Designing a minibinder against an HD-GYP domain-containing protein

The chemical problem at this site was how to cover a surface that mixes greasy and charged side chains. The target, an HD-GYP domain-containing protein from Alphaproteobacteria, offered nonpolar residues such as leucine and methionine interspersed with hydroxyl groups, acids and bases. A binder had to bury the nonpolar surface without stranding the polar groups beside it.

Target sequence: MTDFAKVIDKAYGVEDRAGKAFLARMREQLRAEREWTYQHCLRVGEMARQFALSIGVSELAAENLGLVVSCHDIGKLSVPAELLDKVGECTPKERAMRRDHSRQGGAMLEGHLSAPLLKLAAGVAENHHEKWDGTGYRHKAGKEIPVGAQIAALCDVFDASVSDRHYHVGAPVINALSSIAGAKRNCFNPELLKPFILYGVTANRNRLTGKDIARLMDQLEEGKNGPAGTGPVASGPRGSAPRA

Starting binder: DDDEDDEKKKIAKKYAKMSKDLLKMLEKQLKNMEKSGANKKKYNKFKKQYKKLKKKFEDLLGKFKKSGSSDPNLIDAFLKLIDKLSDLFTSFIQ

The 94-residue binder met the target mainly through its first and third helices. Every structure and binding outcome here came from a prediction model, and none was measured in an assay. Each step mutated the parent sequence, meaning the best design so far, and only an improvement replaced it. Mutations always refer to the binder, and the partners they touched belong to the target.

Step 1. Thr90Ile changed a third-helix residue that only grazed the target's Thr202 and Ala203. The prediction flagged the variant as probably indistinguishable from the parent sequence. Isoleucine grazed the same residues, so its extra nonpolar surface presumably had little to bury against.

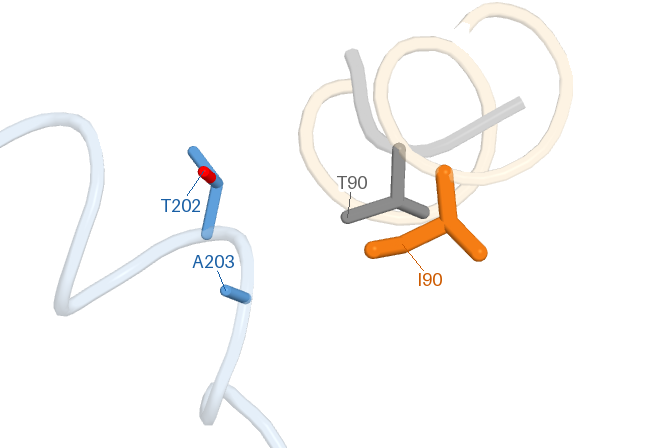
Thr90Ile beside target Thr202 and Ala203, with the old side chain gray, the new one orange and target residues blue. The close-ups each come from a single predicted structure, whose polar contacts are dashed; the text follows the consensus of the predictions, so the two can differ.

Step 2. Met18Ser shortened a first-helix side chain that lay against the target's Leu198, Val201 and Met217. Modeling suggested that the binder lost a great deal of affinity, and it could no longer be placed reliably. Since this was the only mutation, the likely explanation was that a small, polar serine left an important hydrophobic patch uncovered.

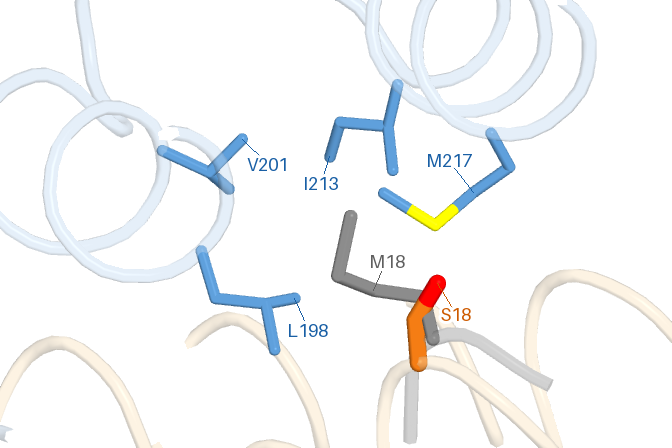
Met18Ser with target Leu198, Val201, Ile213 and Met217.

Step 3. Met25His, Lys28Pro, Ser86Asp and Phe89Leu came together. On the target, Met25 had touched Ser54 and Leu198, Lys28 had touched Ile55, Ser86 had met Thr202 and Arg205, and Phe89 had covered Ser54, Tyr199 and Thr202. The combination appeared to impair predicted binding severely, leaving no trustworthy arrangement to inspect. Proline may have disrupted the first helix, but its effect could not be separated from the others.

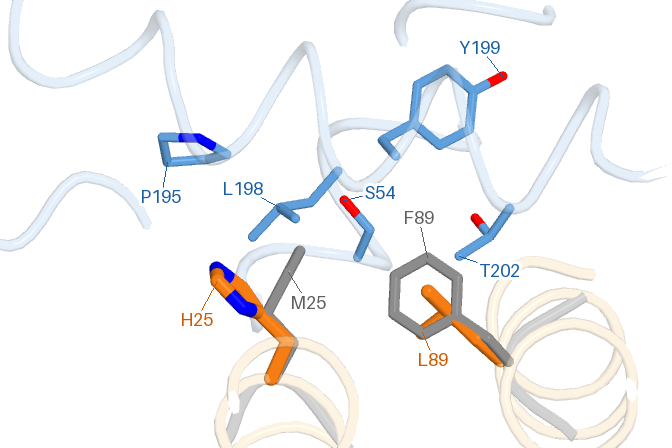
Met25His and Phe89Leu, with the variant laid onto the earlier design's pose, near target Ser54, Pro195, Leu198, Tyr199 and Thr202.

Step 4. Tyr15Met, Asn32Leu, Ser86Gly and Phe89Leu were combined. Tyr15 had hydrogen-bonded to the backbone of target Gly210 and rested against Ile213, Asn32 had skimmed Gly56 and Val57, and positions 86 and 89 had flanked Thr202. The variant was flagged as probably much looser than the parent sequence. Met15 kept the nonpolar contacts and reached Ala214, but lacked the hydrogen bond. Gly86 hardly reached Thr202, and Leu89 retained only Ser54. Thinner coverage, along with glycine's poor fit in helices, may have contributed.

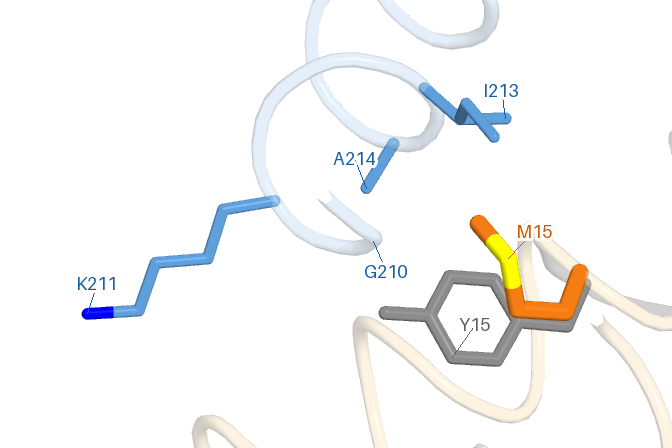
Tyr15Met with target Gly210, Lys211, Ile213 and Ala214.

Step 5. Tyr15Asn, Asn32Ser, Ser86Glu and Ile93Lys revisited three of those positions and added Ile93, which lay against target Gln50 and Leu53 while its backbone bonded to Arg49. Modeling suggested a large loss of affinity and gave no dependable complex. Placing polar side chains against Ile213 and Leu53 plausibly gave up hydrophobic burial at both ends of the site.

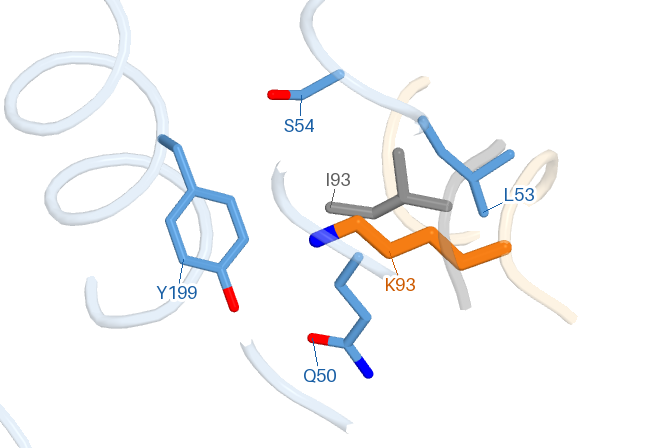
Ile93Lys with target Gln50, Leu53, Ser54 and Tyr199.

Step 6. Leu22Met, Ile82Val, Ser86Phe and Phe92Met were introduced together. Leu22 and Ser86 had both touched target Thr202, Ile82 had brushed Arg205 and Ile213, and Phe92 had leaned on Leu53. These mutations appeared to weaken predicted binding greatly, and the binder's position became uncertain. A phenyl ring may have been too bulky for serine's place, although Ser86 was never mutated alone.

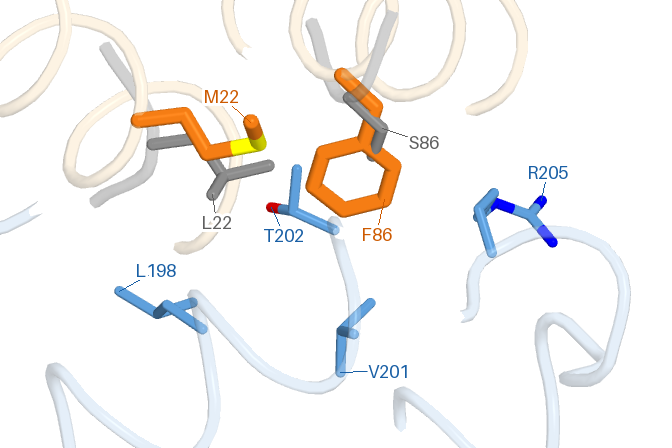
Ser86Phe and Leu22Met with target Leu198, Val201, Thr202 and Arg205.

Step 7. Phe89Gln replaced the third-helix ring that covered target Ser54, Tyr199 and Thr202. The prediction flagged it as probably tighter, and it became the parent sequence. Gln89 lay against Thr202 and hydrogen-bonded to it. Elsewhere, binder Leu22 reached Leu198, and binder Lys42 formed a salt bridge with Glu59. An amide likely suited this hydroxyl-rich spot better than a ring did, though those more distant adjustments may also have helped.

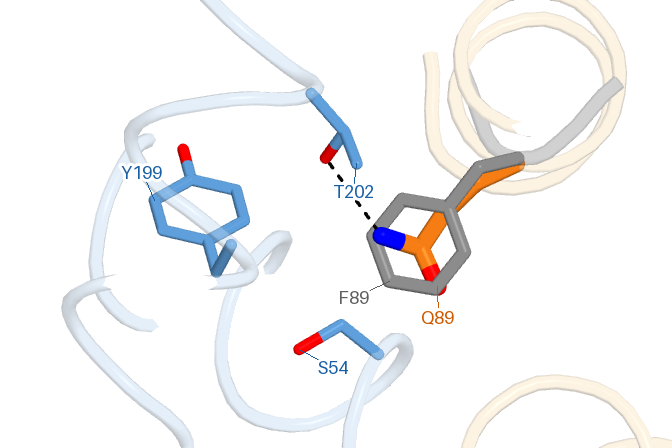
Phe89Gln with target Ser54, Tyr199 and Thr202.

Step 8. Met18Tyr, Gln29Tyr, Leu79Ile and Ile93Gln followed. Met18 now touched target Leu198, Val201, Ile213 and Met217, Gln29 skimmed the region around Ser54, Leu79 rested on Gly210, and Ile93 met Gln50, Leu53 and Ser54. Modeling suggested that the binder lost much of its affinity. Tyr18 kept the same partners, Tyr29 met Leu53 and Gln93 bonded to the backbone of Gln50, but Ile79 drew away from Gly210. The binder also lost contact between Tyr15 and Ile213, and between Leu22 and Leu198. Looser packing or a buried tyrosine hydroxyl could have been responsible.

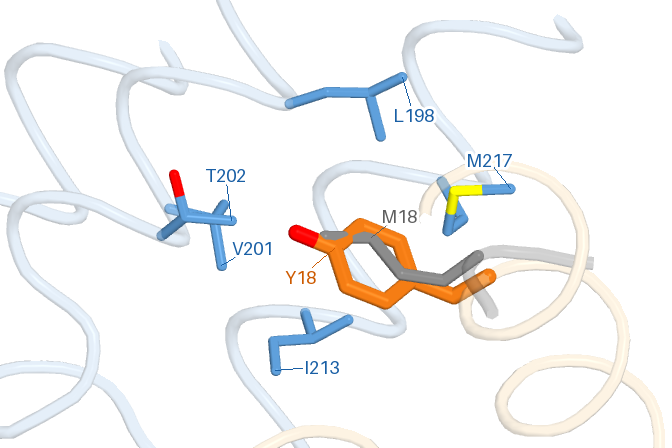
Met18Tyr with target Leu198, Val201, Thr202, Ile213 and Met217.

Step 9. Lys10His, Ile11Glu, Tyr15Leu and Met18Phe all fell on the first helix. Lys10 and Ile11 had no lasting partners, Tyr15 bonded to target Gly210 and touched Ile213, and Met18 occupied the hydrophobic patch. The set appeared to improve predicted binding, and all four mutations joined Gln89 in the parent sequence. His10 hydrogen-bonded to Asp218, and Glu11 to the backbone of Lys211. Leu15 kept tyrosine's packing without its hydrogen bond, while Phe18 covered the same residues as methionine. A larger, wholly nonpolar ring and a longer interface were plausible advantages, but no single mutation could be credited.

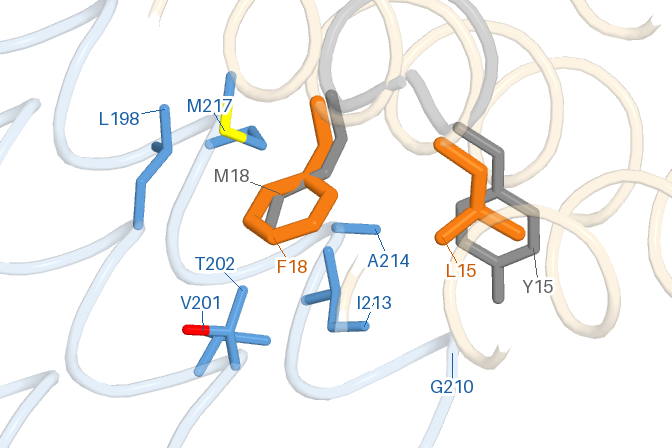
Met18Phe and Tyr15Leu with target Leu198, Val201, Thr202, Gly210, Ile213, Ala214 and Met217.

Step 10. Leu15Phe enlarged the side chain resting on target Gly210 and Ile213. The modeled variant was flagged as probably level with the parent sequence, which stayed in place. Phenylalanine kept both partners, while binder Glu11 lost its contacts and binder Met25 reached Pro195. Either nonpolar side chain seemed adequate here.

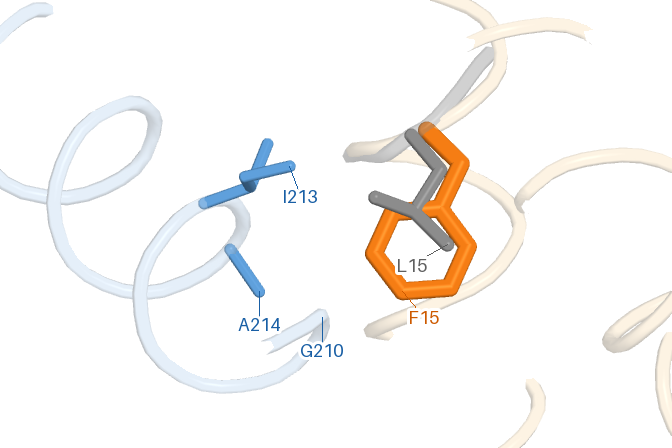
Leu15Phe with target Gly210, Ile213 and Ala214.

Step 11. Glu11Lys reversed the charge of a residue that touched target Gly210 and bonded to the backbone of Lys211. Modeling suggested that the binder retained its affinity, and the parent sequence stood. Lys11 touched only Gly210, which implied that neither the negative charge nor that hydrogen bond contributed much.

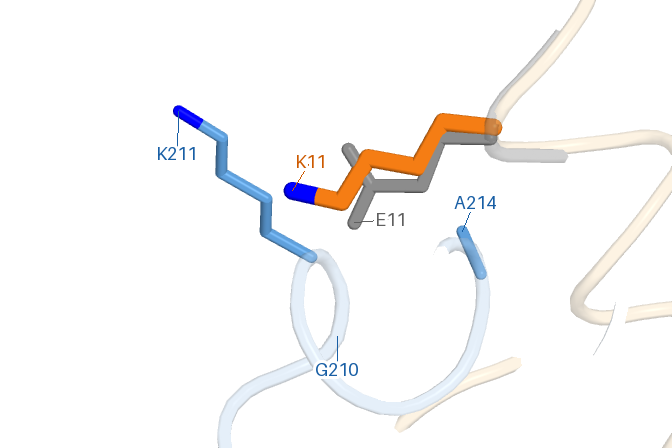
Glu11Lys with target Gly210, Lys211 and Ala214.

Step 12. Leu15Gln, Phe18Tyr, Lys42Arg and Leu79Asn were made together. Leu15 and Leu79 had covered target Gly210, Phe18 had filled the hydrophobic patch, and Lys42, on the second helix, now only grazed Glu59. The mutations appeared to impair predicted binding heavily. Arg42 formed a salt bridge with Glu59 and Tyr18 kept the ring's partners, but Gln15 and Asn79 made only faint contact. The new ion pair probably could not offset lost nonpolar packing, and the tyrosine hydroxyl was again a possible cost.

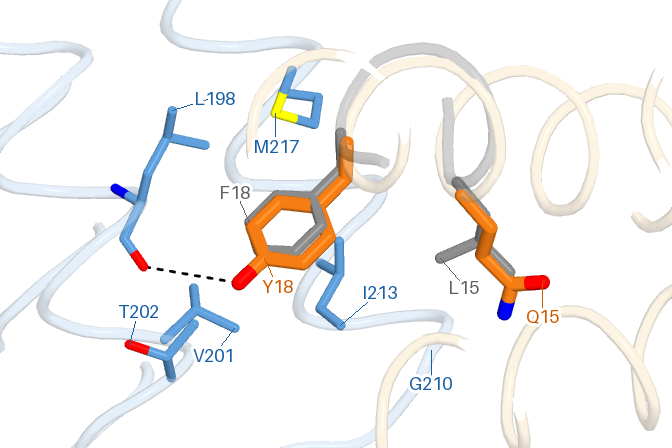
Phe18Tyr and Leu15Gln with target Leu198, Val201, Thr202, Gly210, Ile213 and Met217.

Step 13. Leu15Lys, Lys17Glu, Phe18Ile and Ile93Val came next. Leu15 and Phe18 had shared target Ile213, Lys17 had touched Met217 while sitting near the like-charged Lys194, and Ile93 had met Gln50, Leu53 and Tyr199. The prediction flagged the variant as probably far looser. Lys15 lost Ile213, Ile18 lost Val201, Val93 lost Tyr199, and Glu17 found no stable partner. Any relief from charge repulsion was apparently outweighed by poorer packing.

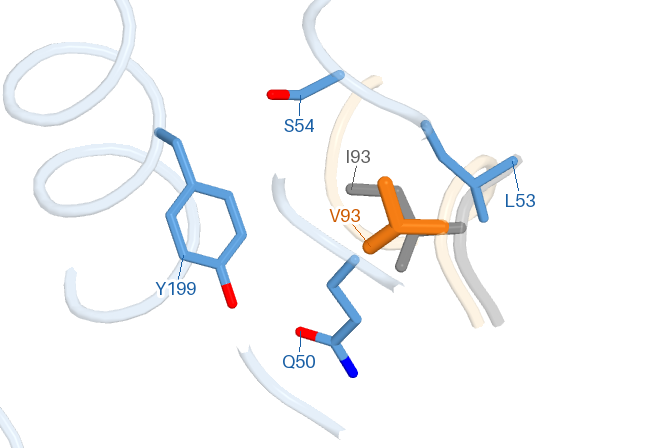
Ile93Val with target Gln50, Leu53, Ser54 and Tyr199.

Step 14. Lys14Glu, Asp21Leu, Leu79Ala and Gln89Arg were combined. Lys14 and Asp21 had formed salt bridges with target Asp218 and Lys194, respectively, Leu79 had touched Gly210, and Gln89 had met Ser54 and Thr202. Modeling suggested a steep fall in affinity. Both bridges vanished, and Glu14 sat near the acidic Asp218 and Glu221. Leu21 reached Met217, Ala79 made a backbone hydrogen bond to Arg205, and Arg89 bonded to Ser54, but these gains likely could not repay the electrostatic cost.

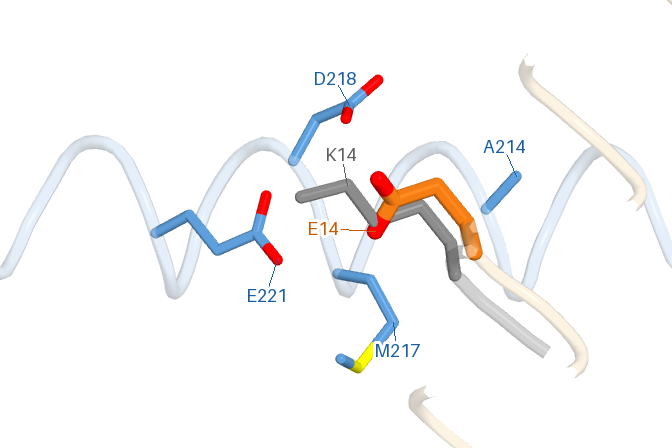
Lys14Glu with target Ala214, Met217, Asp218 and Glu221.

Step 15. Asn32Arg lengthened a first-helix residue that by now bonded to the backbone of target Gly56. It appeared to have no effect on predicted binding and was not kept. Arg32 preserved that bond and formed a salt bridge with target Asp9, while binder Lys28 lost its bridge to target Asp3. One peripheral ion pair may simply have replaced another.

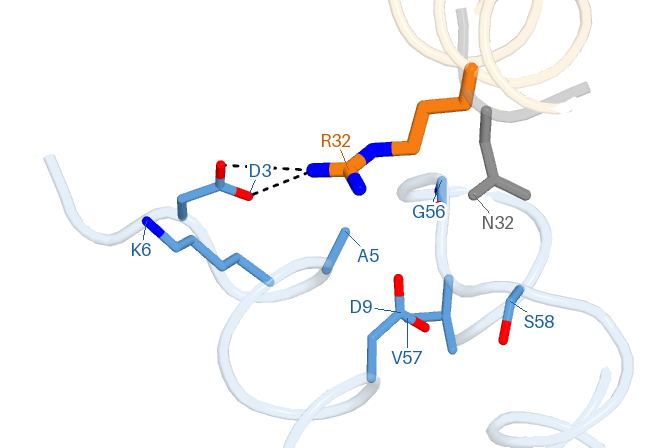
Asn32Arg with target Asp3, Ala5, Lys6, Asp9, Gly56, Val57 and Ser58.

Step 16. Lys14Ile, Leu22Asn, Met25Ser and Lys28Arg ran along the first helix. Lys14 and Lys28 had paired with target Asp218 and Asp3, Leu22 had touched Thr202, and Met25 had covered Ser54 and Leu198. The modeled variant was flagged as probably much looser. Ile14 still touched Ala214 and Met217, but both salt bridges were gone. Asn22 scarcely reached Thr202, and Ser25 bonded to the backbone of Ser54 but left Leu198. Lost charge pairing and lost burial probably both mattered.

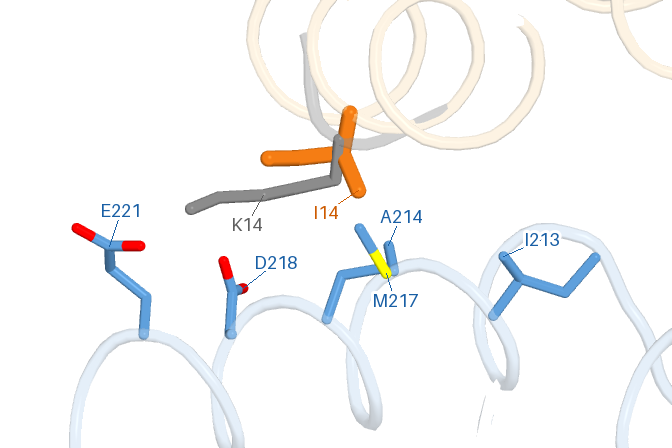
Lys14Ile with target Ile213, Ala214, Met217, Asp218 and Glu221.

Step 17. Glu11Leu removed the charge from the residue beside target Gly210 and Lys211. Modeling suggested that affinity was retained, so the parent sequence remained. Leu11 touched both residues without the hydrogen bond. With acidic, basic and nonpolar side chains faring alike, this position seemed permissive.

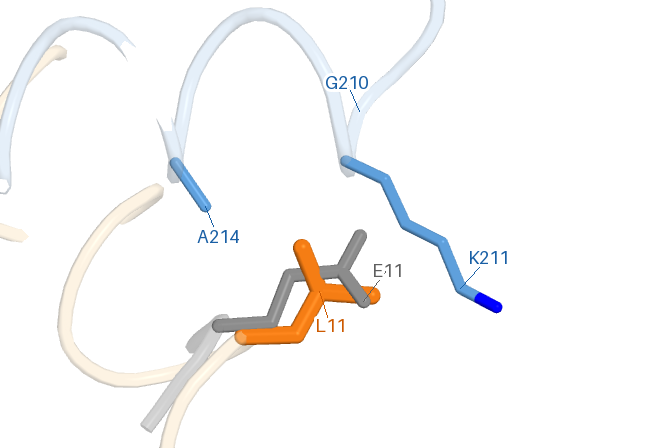
Glu11Leu with target Gly210, Lys211 and Ala214.

The best design was the one from step 9, carrying Lys10His, Ile11Glu, Tyr15Leu, Met18Phe and Phe89Gln. It was predicted to bind far better than the starting binder, with a confidently modeled interface.

Final binder: DDDEDDEKKHEAKKLAKFSKDLLKMLEKQLKNMEKSGANKKKYNKFKKQYKKLKKKFEDLLGKFKKSGSSDPNLIDAFLKLIDKLSDLQTSFIQ

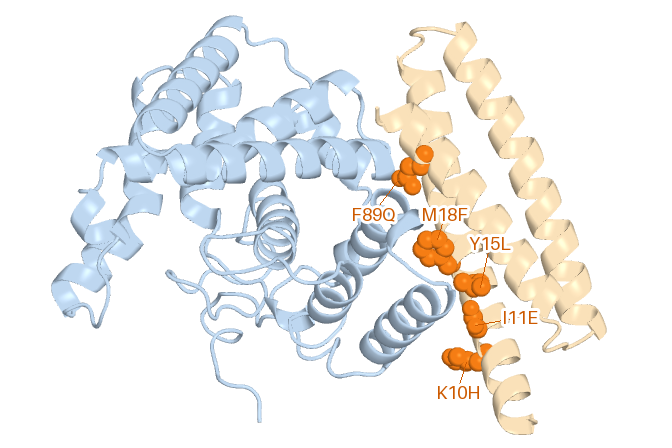
The whole final complex, with the target pale blue, the binder pale orange and the side chains that differ from the start as orange spheres.

What the predictions favored at this target was a nonpolar center with matched polar groups around it. The clearest requirement was a large hydrophobic side chain at binder position 18, such as phenylalanine or methionine, over target Leu198, Val201, Ile213 and Met217. Leucine or phenylalanine served at position 15 against Gly210 and Ile213, and glutamine was preferred to phenylalanine at position 89 beside Ser54 and Thr202. Positions 11, 32 and 90 tolerated the changes tried.

Evidence from combined mutations was less certain. It favored keeping binder Lys14 opposite Asp218, Asp21 opposite Lys194, the small Ser86, and the nonpolar Leu22, Met25, Leu79 and Ile93. The predictions argued most directly against serine at position 18. They also cautioned against tyrosine there, polar side chains at 15, an acid at 14 and proline within the first helix.